A tryptophan sits near the start of the target, at one edge of a largely helical surface where aromatic and aliphatic side chains are bordered by charged ones. The protein is a PadR family transcriptional regulator from a Candidatus Bathyarchaeota archaeon, possibly just one domain of it, and its partner here was an 85-residue helical minibinder. Every structure and binding change below is a computer prediction, not an observation.

The target: MGDAVWNSISQSFKDGLLELIILRLVNDGPSQTAKKSELTKQLAKKAGIWLSEFQVLVILKRLEKHGMLKRIPNSQIFGITAHGKEEIYDRVSQMERFIGYVKEGSP

The starting binder: MSSLEEAFEILQSGEMQAFLKRKRELVRRVKEAASKGEPADLSPREKKRLVDFLKFLLEFLARFKPGDKKLIREVEEALKAAEKS

Predicted structure:
Amino acid sequence: MGDAVWNSISQSFKDGLLELIILRLVNDGPSQTAKKSELTKQLAKKAGIWLSEFQVLVILKRLEKHGMLKRIPNSQIFGITAHGKEEIYDRVSQMERFIGYVKEGSP
Amino acid sequence: MSSLEEAFEILQSGEMQAFLKRKRELVRRVKEAASKGEPADLSPREKKRLVDFLKFLLEFLARFKPGDKKLIREVEEALKAAEKS
Repeated sequence: MGDAVWNSISQSFKDGLLELIILRLVNDGPSQTAKKSELTKQLAKKAGIWLSEFQVLVILKRLEKHGMLKRIPNSQIFGITAHGKEEIYDRVSQMERFIGYVKEGSP
Repeated sequence: MSSLEEAFEILQSGEMQAFLKRKRELVRRVKEAASKGEPADLSPREKKRLVDFLKFLLEFLARFKPGDKKLIREVEEALKAAEKS
């Protein structure tokens, strides 16, 4: 396995965690919704993650395509679905397992 | 939220890079030994840790990157080599 494969693995974990953080922020919002511009601000303020509103929109649309979010018609507001709530639980479990592997490696 | 923020920092850290470098080297060693038809020079503990991580990695990729069949196959081949060692 070459460097490109390992770089893809690393990026997959980072992408997965970013999606999880966004799902959590939407679920914690008013009526389990969040506006794109507010998510961008919350990522910076609460997590130190600096993304453009366009980068956030790309992620939101991907999560909607996969059934985890639903865009409120004629708005930039996204609500979490039942599937999205299940994904939060499952993804937290997987991230905790991964972080455990990383920390185990520092005997 | 602070626990997820810490996880994101770890994923970007030198600790993460060191972890992946160690796993890459172990995989390289087990695949090299398998291509020669020889057992890899890994302790039982090293073998168990590598196998457990590769199984977790397949589980993760099946959920988050199911369409990346080449990446999944690469990890499957690494796991097979590790199990033979």

Basically, F8->Q/R24->K pushed predicted binding far downward, and the model could no longer place the binder with confidence. In the starting design, binder F8 had rested against the target's L17, I21 and I49, while binder R24 formed a salt bridge with target D3. Lysine keeps that charge, so polar glutamine on a greasy patch was the likelier culprit.

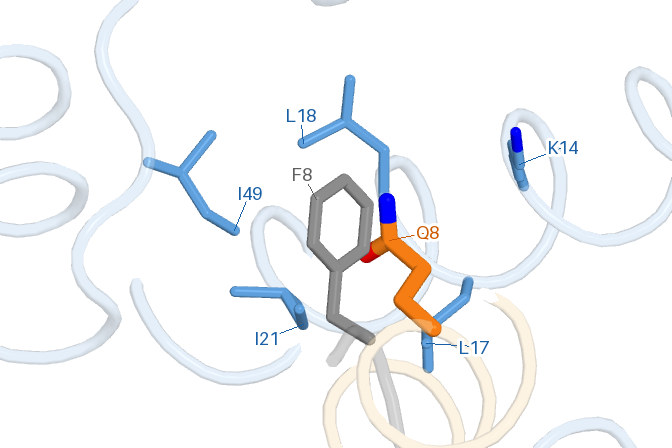
F8->Q laid onto the earlier pose near target L17, I21 and I49, with the old side chain gray, the new one orange and target residues blue. In every panel, a dashed line is a polar contact in that particular model; the description keeps to bonds found in a majority of the models.

The binder bearing F56->L/L57->N was predicted to badly underperform the starting design, and it too lacked a reliable pose. Binder F56 had nestled among target F13, Q94, R97, F98 and Y101, with L57 against target I9 and F13. Shrinking one and making the other polar probably undermined this hydrophobic center.

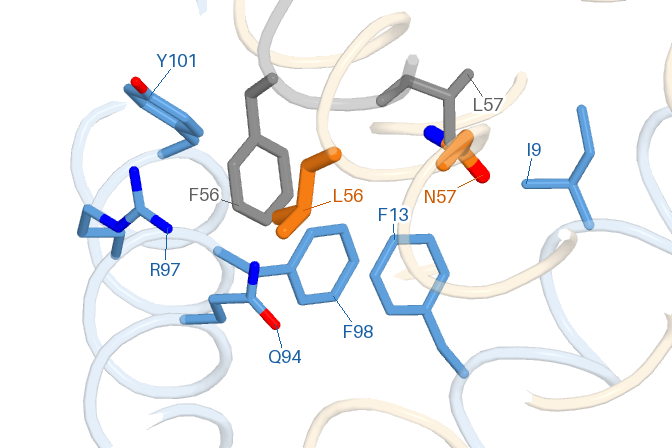
F56->L/L57->N with target I9, F13, F98 and Y101.

Variant A7->M behaved in the model as an improved binder and became the best design so far. The alanine had touched target L17 and I99, whereas methionine reached M95 and E96 as well as I99. Its long, flexible side chain presumably filled space that a methyl group left open.

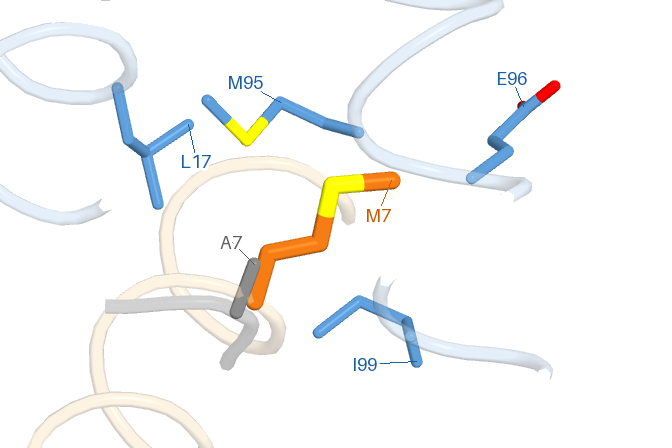
A7->M with target L17, M95, E96 and I99.

Consider R24->Y. Relative to the best design so far, its predicted affinity was lowered. Tyrosine still leaned on target W6 and added M1 and G2, but gave up the salt bridge to D3. The extra packing apparently could not replace a positive charge beside that aspartate.

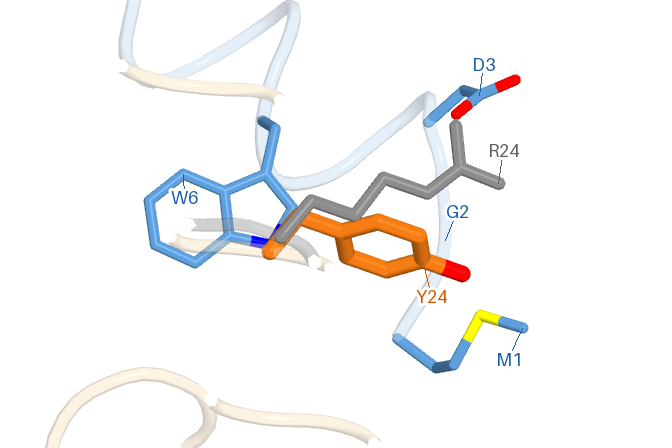
R24->Y with target M1, G2, D3 and W6.

Basically, R24->K/F64->N pushed predicted binding upward, and both changes were kept. Lysine preserved the contacts with target D3 and W6, which strengthened the case against F8->Q in the first trial. Binder F64 had lain against target G16, R91 and Q94, and asparagine instead hydrogen-bonded to R91 and Q94. A small amide may suit those polar neighbors better, though neither change was tested alone.

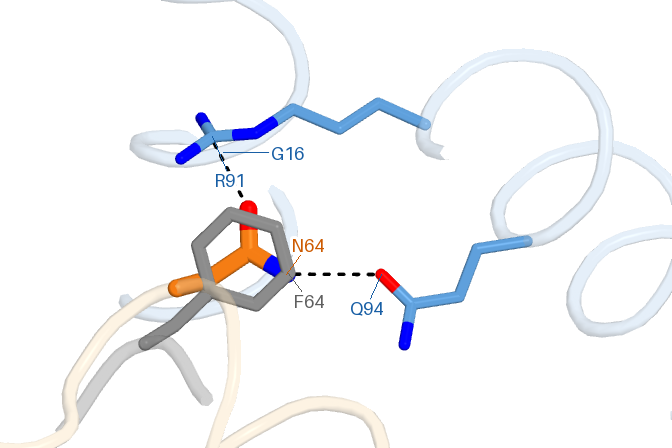
F64->N with target G16, R91 and Q94.

The binder bearing E5->K/R63->Q performed like the best design so far in the model and was not adopted. Binder position 5 touched target A47 with either charge. At binder position 63, salt bridges to target E87 and D90 gave way to hydrogen bonds with E87 and Q94, perhaps a fair exchange on this polar rim.

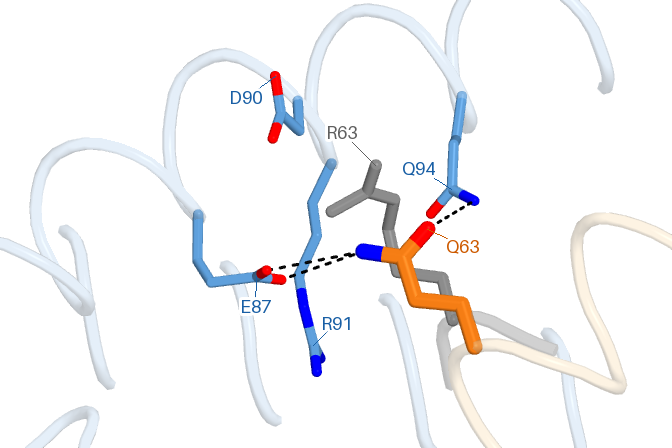
R63->Q with target E87, D90, R91 and Q94.

Variant M1->S/F19->Y was modelled as an improved binder and became the best design so far. Serine abandoned the methionine's contacts with target I21, R24 and L25. Tyrosine kept the phenylalanine's hold on target Y101 and V102, added F98 and G105, and hydrogen-bonded to the backbone of P107. Anchoring the target's tail is a plausible explanation, but the two changes cannot be separated.

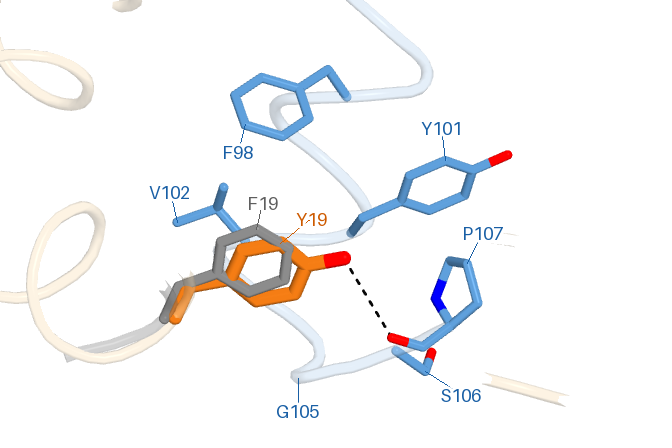
F19->Y with target F98, Y101, V102, G105 and P107.

Consider E59->Q/L71->I. Its predicted affinity fell far below that of the best design so far. Binder E59 had made a salt bridge with target R97 and a backbone hydrogen bond with Q94, and neutral glutamine only grazed them. Isoleucine likewise just brushed target S8, where leucine had packed. The lost charge pair, the altered shape or both could have been responsible.

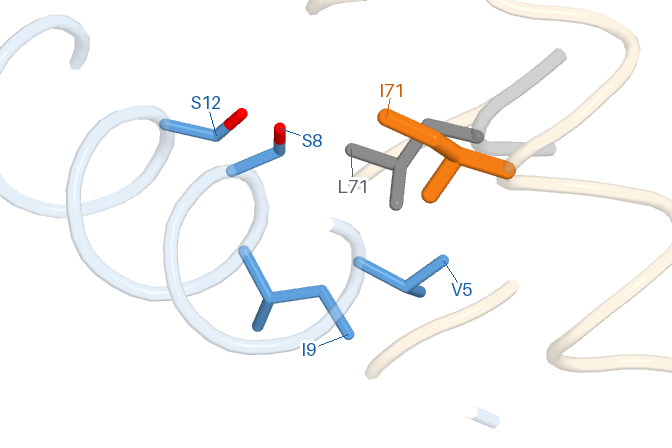
L71->I with target V5, S8, I9 and S12.

Basically, L20->K/E74->Y drove predicted binding sharply downward. Binder position 20 left target S10 to lie against W6 and hydrogen-bond to N7. The new tyrosine kept the glutamate's contact with target V5 and also engaged W6. However, the binder shifted, and its Y19 lost target G105. Crowding around the tryptophan may have disturbed the wider fit.

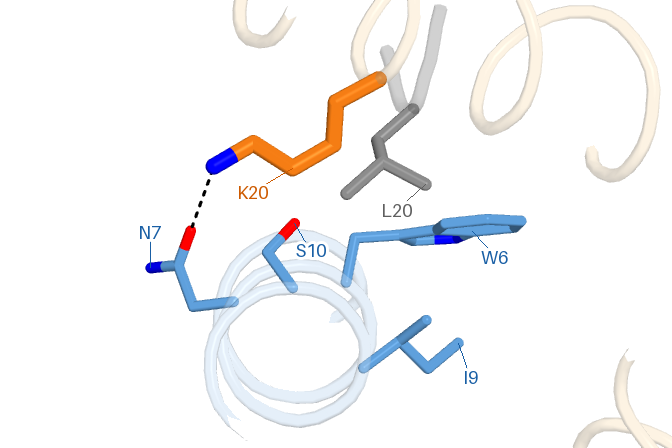
L20->K with target W6, N7, I9 and S10.

The binder bearing E15->I/V75->E was predicted to underperform the best design so far by a wide margin. Isoleucine settled onto target V102, which glutamate had only skimmed, and binder position 75 stayed in faint contact with target I9. These contacts explain little, although a charge near that hydrophobic residue may have been costly.

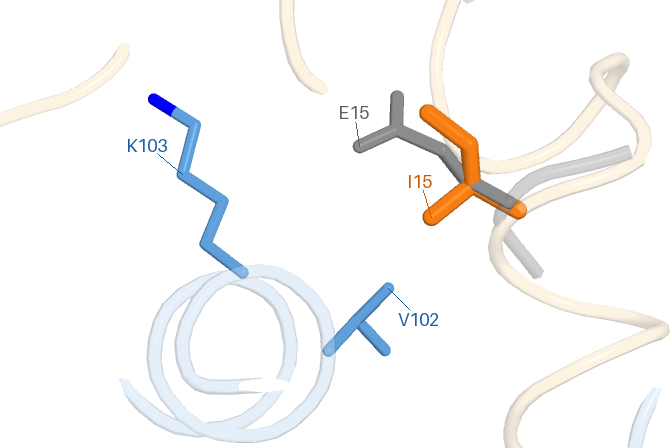
E15->I with target V102 and K103.

Variant F56->Q/K65->Q behaved as a severely compromised binder in the model. Glutamine at binder position 56 hydrogen-bonded to target R97 and Y101 but lost F13 and Q94, while position 65 lost its salt bridge to target D15. Together with the earlier leucine variant, this suggested that the cluster prefers a large ring, though both trials carried a second change.

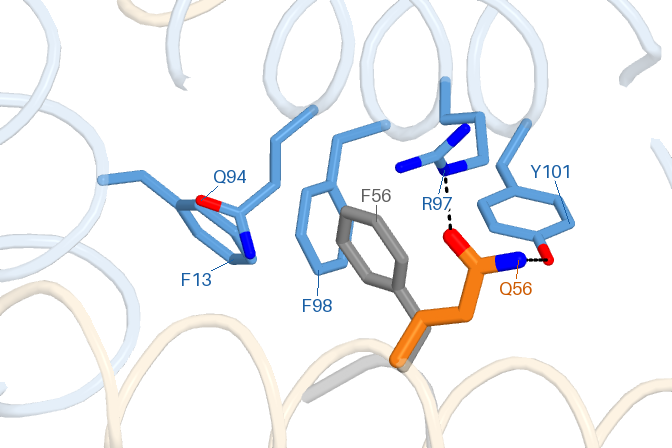
F56->Q with target F13, Q94, R97, F98 and Y101.

Consider I10->K/R63->V. Its computed affinity was lower than that of the best design so far. Lysine still met target I99, but brought a charge to a nonpolar contact. Valine touched only target Q94, surrendering the salt bridges to E87 and D90. Unlike the glutamine tried there earlier, it offered no side-chain hydrogen bonds in return, which may have contributed.

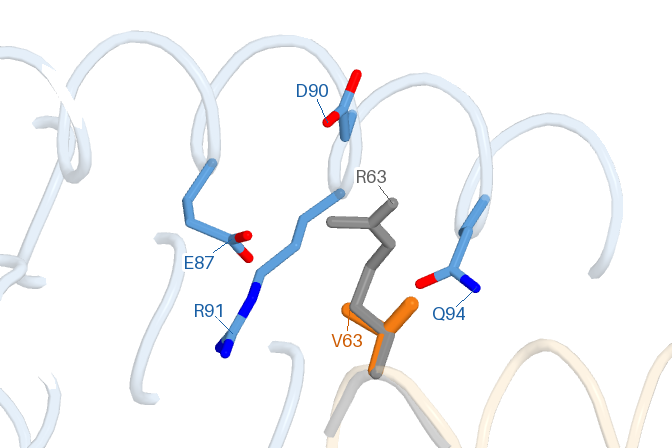
R63->V with target E87, D90, R91 and Q94.

Basically, L11->K/Q12->R pushed predicted binding downward. Binder L11 had fitted among target F13, K14, L17, F98 and I99, and lysine retained only K14. Arginine lost the glutamine's contact with that same target lysine. Positive charges probably fit poorly beside K14 and its hydrophobic surroundings.

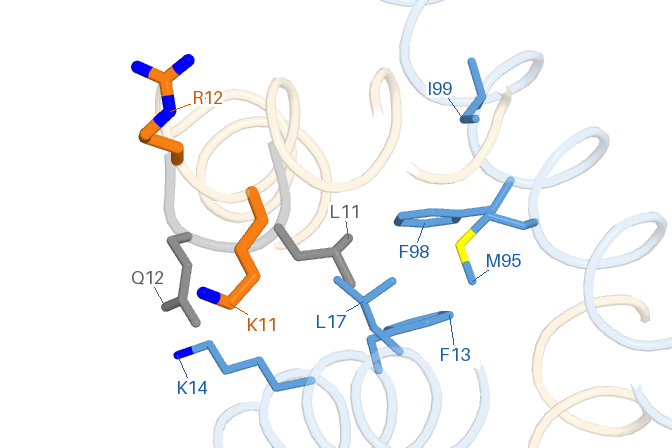
L11->K/Q12->R with target F13, K14, L17, F98 and I99.

The binder bearing M16->P was predicted to fall far short of the best design so far, with no dependable pose. The methionine had reached from the binder's second helix to target F13 and F98. Proline lacks that reach and cannot donate a backbone hydrogen bond, so it may have harmed both packing and helix.

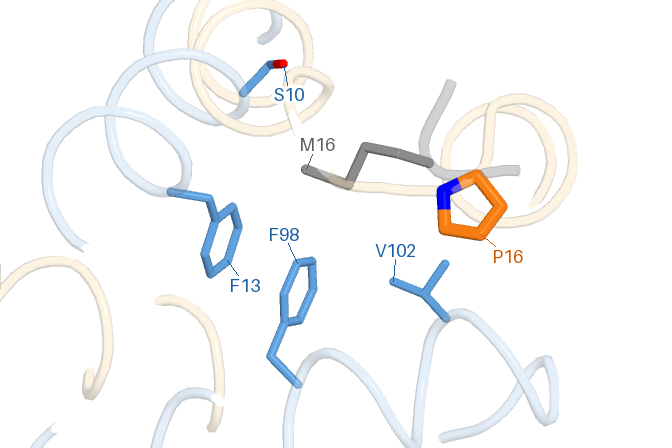
M16->P laid onto the earlier pose near target S10, F13, F98 and V102.

Variant F60->Y behaved in the model as a compromised binder. The ring kept its contacts with target S12, F13, Q94 and M95 and gained a hydrogen bond to the S12 backbone. Yet binder L4, F8 and L11 lost contacts elsewhere. Accommodating the hydroxyl may have cost more than the bond returned.

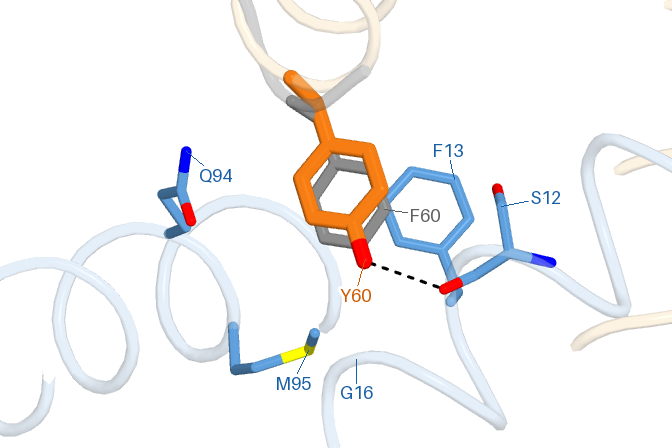
F60->Y with target S12, F13, Q94 and M95.

Consider L4->Q/E59->D. Against the best design so far, its predicted affinity was greatly lowered. Glutamine kept target I21 and hydrogen-bonded to target R24, but lost the leucine's contacts with L17 and L20. Aspartate kept the negative charge at binder position 59, yet seemed too short to hold target R97. Either loss could have mattered.

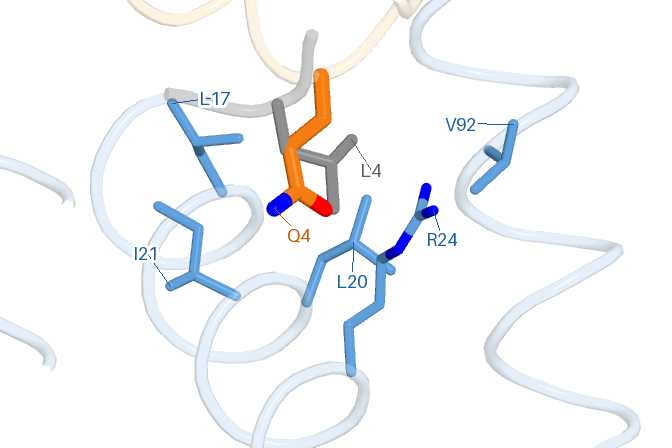
L4->Q with target L17, L20, I21 and R24.

The best design overall carried M1->S/A7->M/F19->Y/R24->K/F64->N. It had a confidently modelled interface and was predicted to bind far better than the starting design.

The final binder: SSSLEEMFEILQSGEMQAYLKRKKELVRRVKEAASKGEPADLSPREKKRLVDFLKFLLEFLARNKPGDKKLIREVEEALKAAEKS

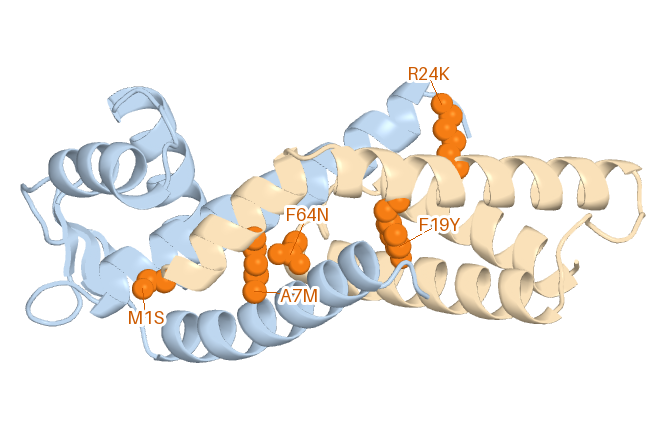
The whole final complex, with the target pale blue, the binder pale orange and side chains that differ from the start as orange spheres.

For this target, the predictions favor a broad hydrophobic center. Phenylalanines at binder positions 56 and 60, supported by L11, M16 and L57, cover the region around target F13 and F98. Binder L4 and F8 cover target L17 and I21, and methionine outdoes alanine at position 7, beside target M95 and I99.

Around that center, the predictions favor polar groups matched to their neighbors: a positive residue at binder position 24 for target D3, glutamate at 59 for R97, lysine at 65 for D15, and arginine or perhaps glutamine at 63 for E87. Binder N64 facing target Q94, and Y19 reaching the backbone of target P107, also appear to fit. Much of this rests on paired changes, so individual roles remain inferences.

The predictions argue against polar or charged replacements in the hydrophobic patches, proline at binder position 16, tyrosine at 24 or 60, and shortening or neutralizing the glutamate at 59. A new hydrogen bond was no guarantee of better predicted binding, especially when existing packing was lost along the way.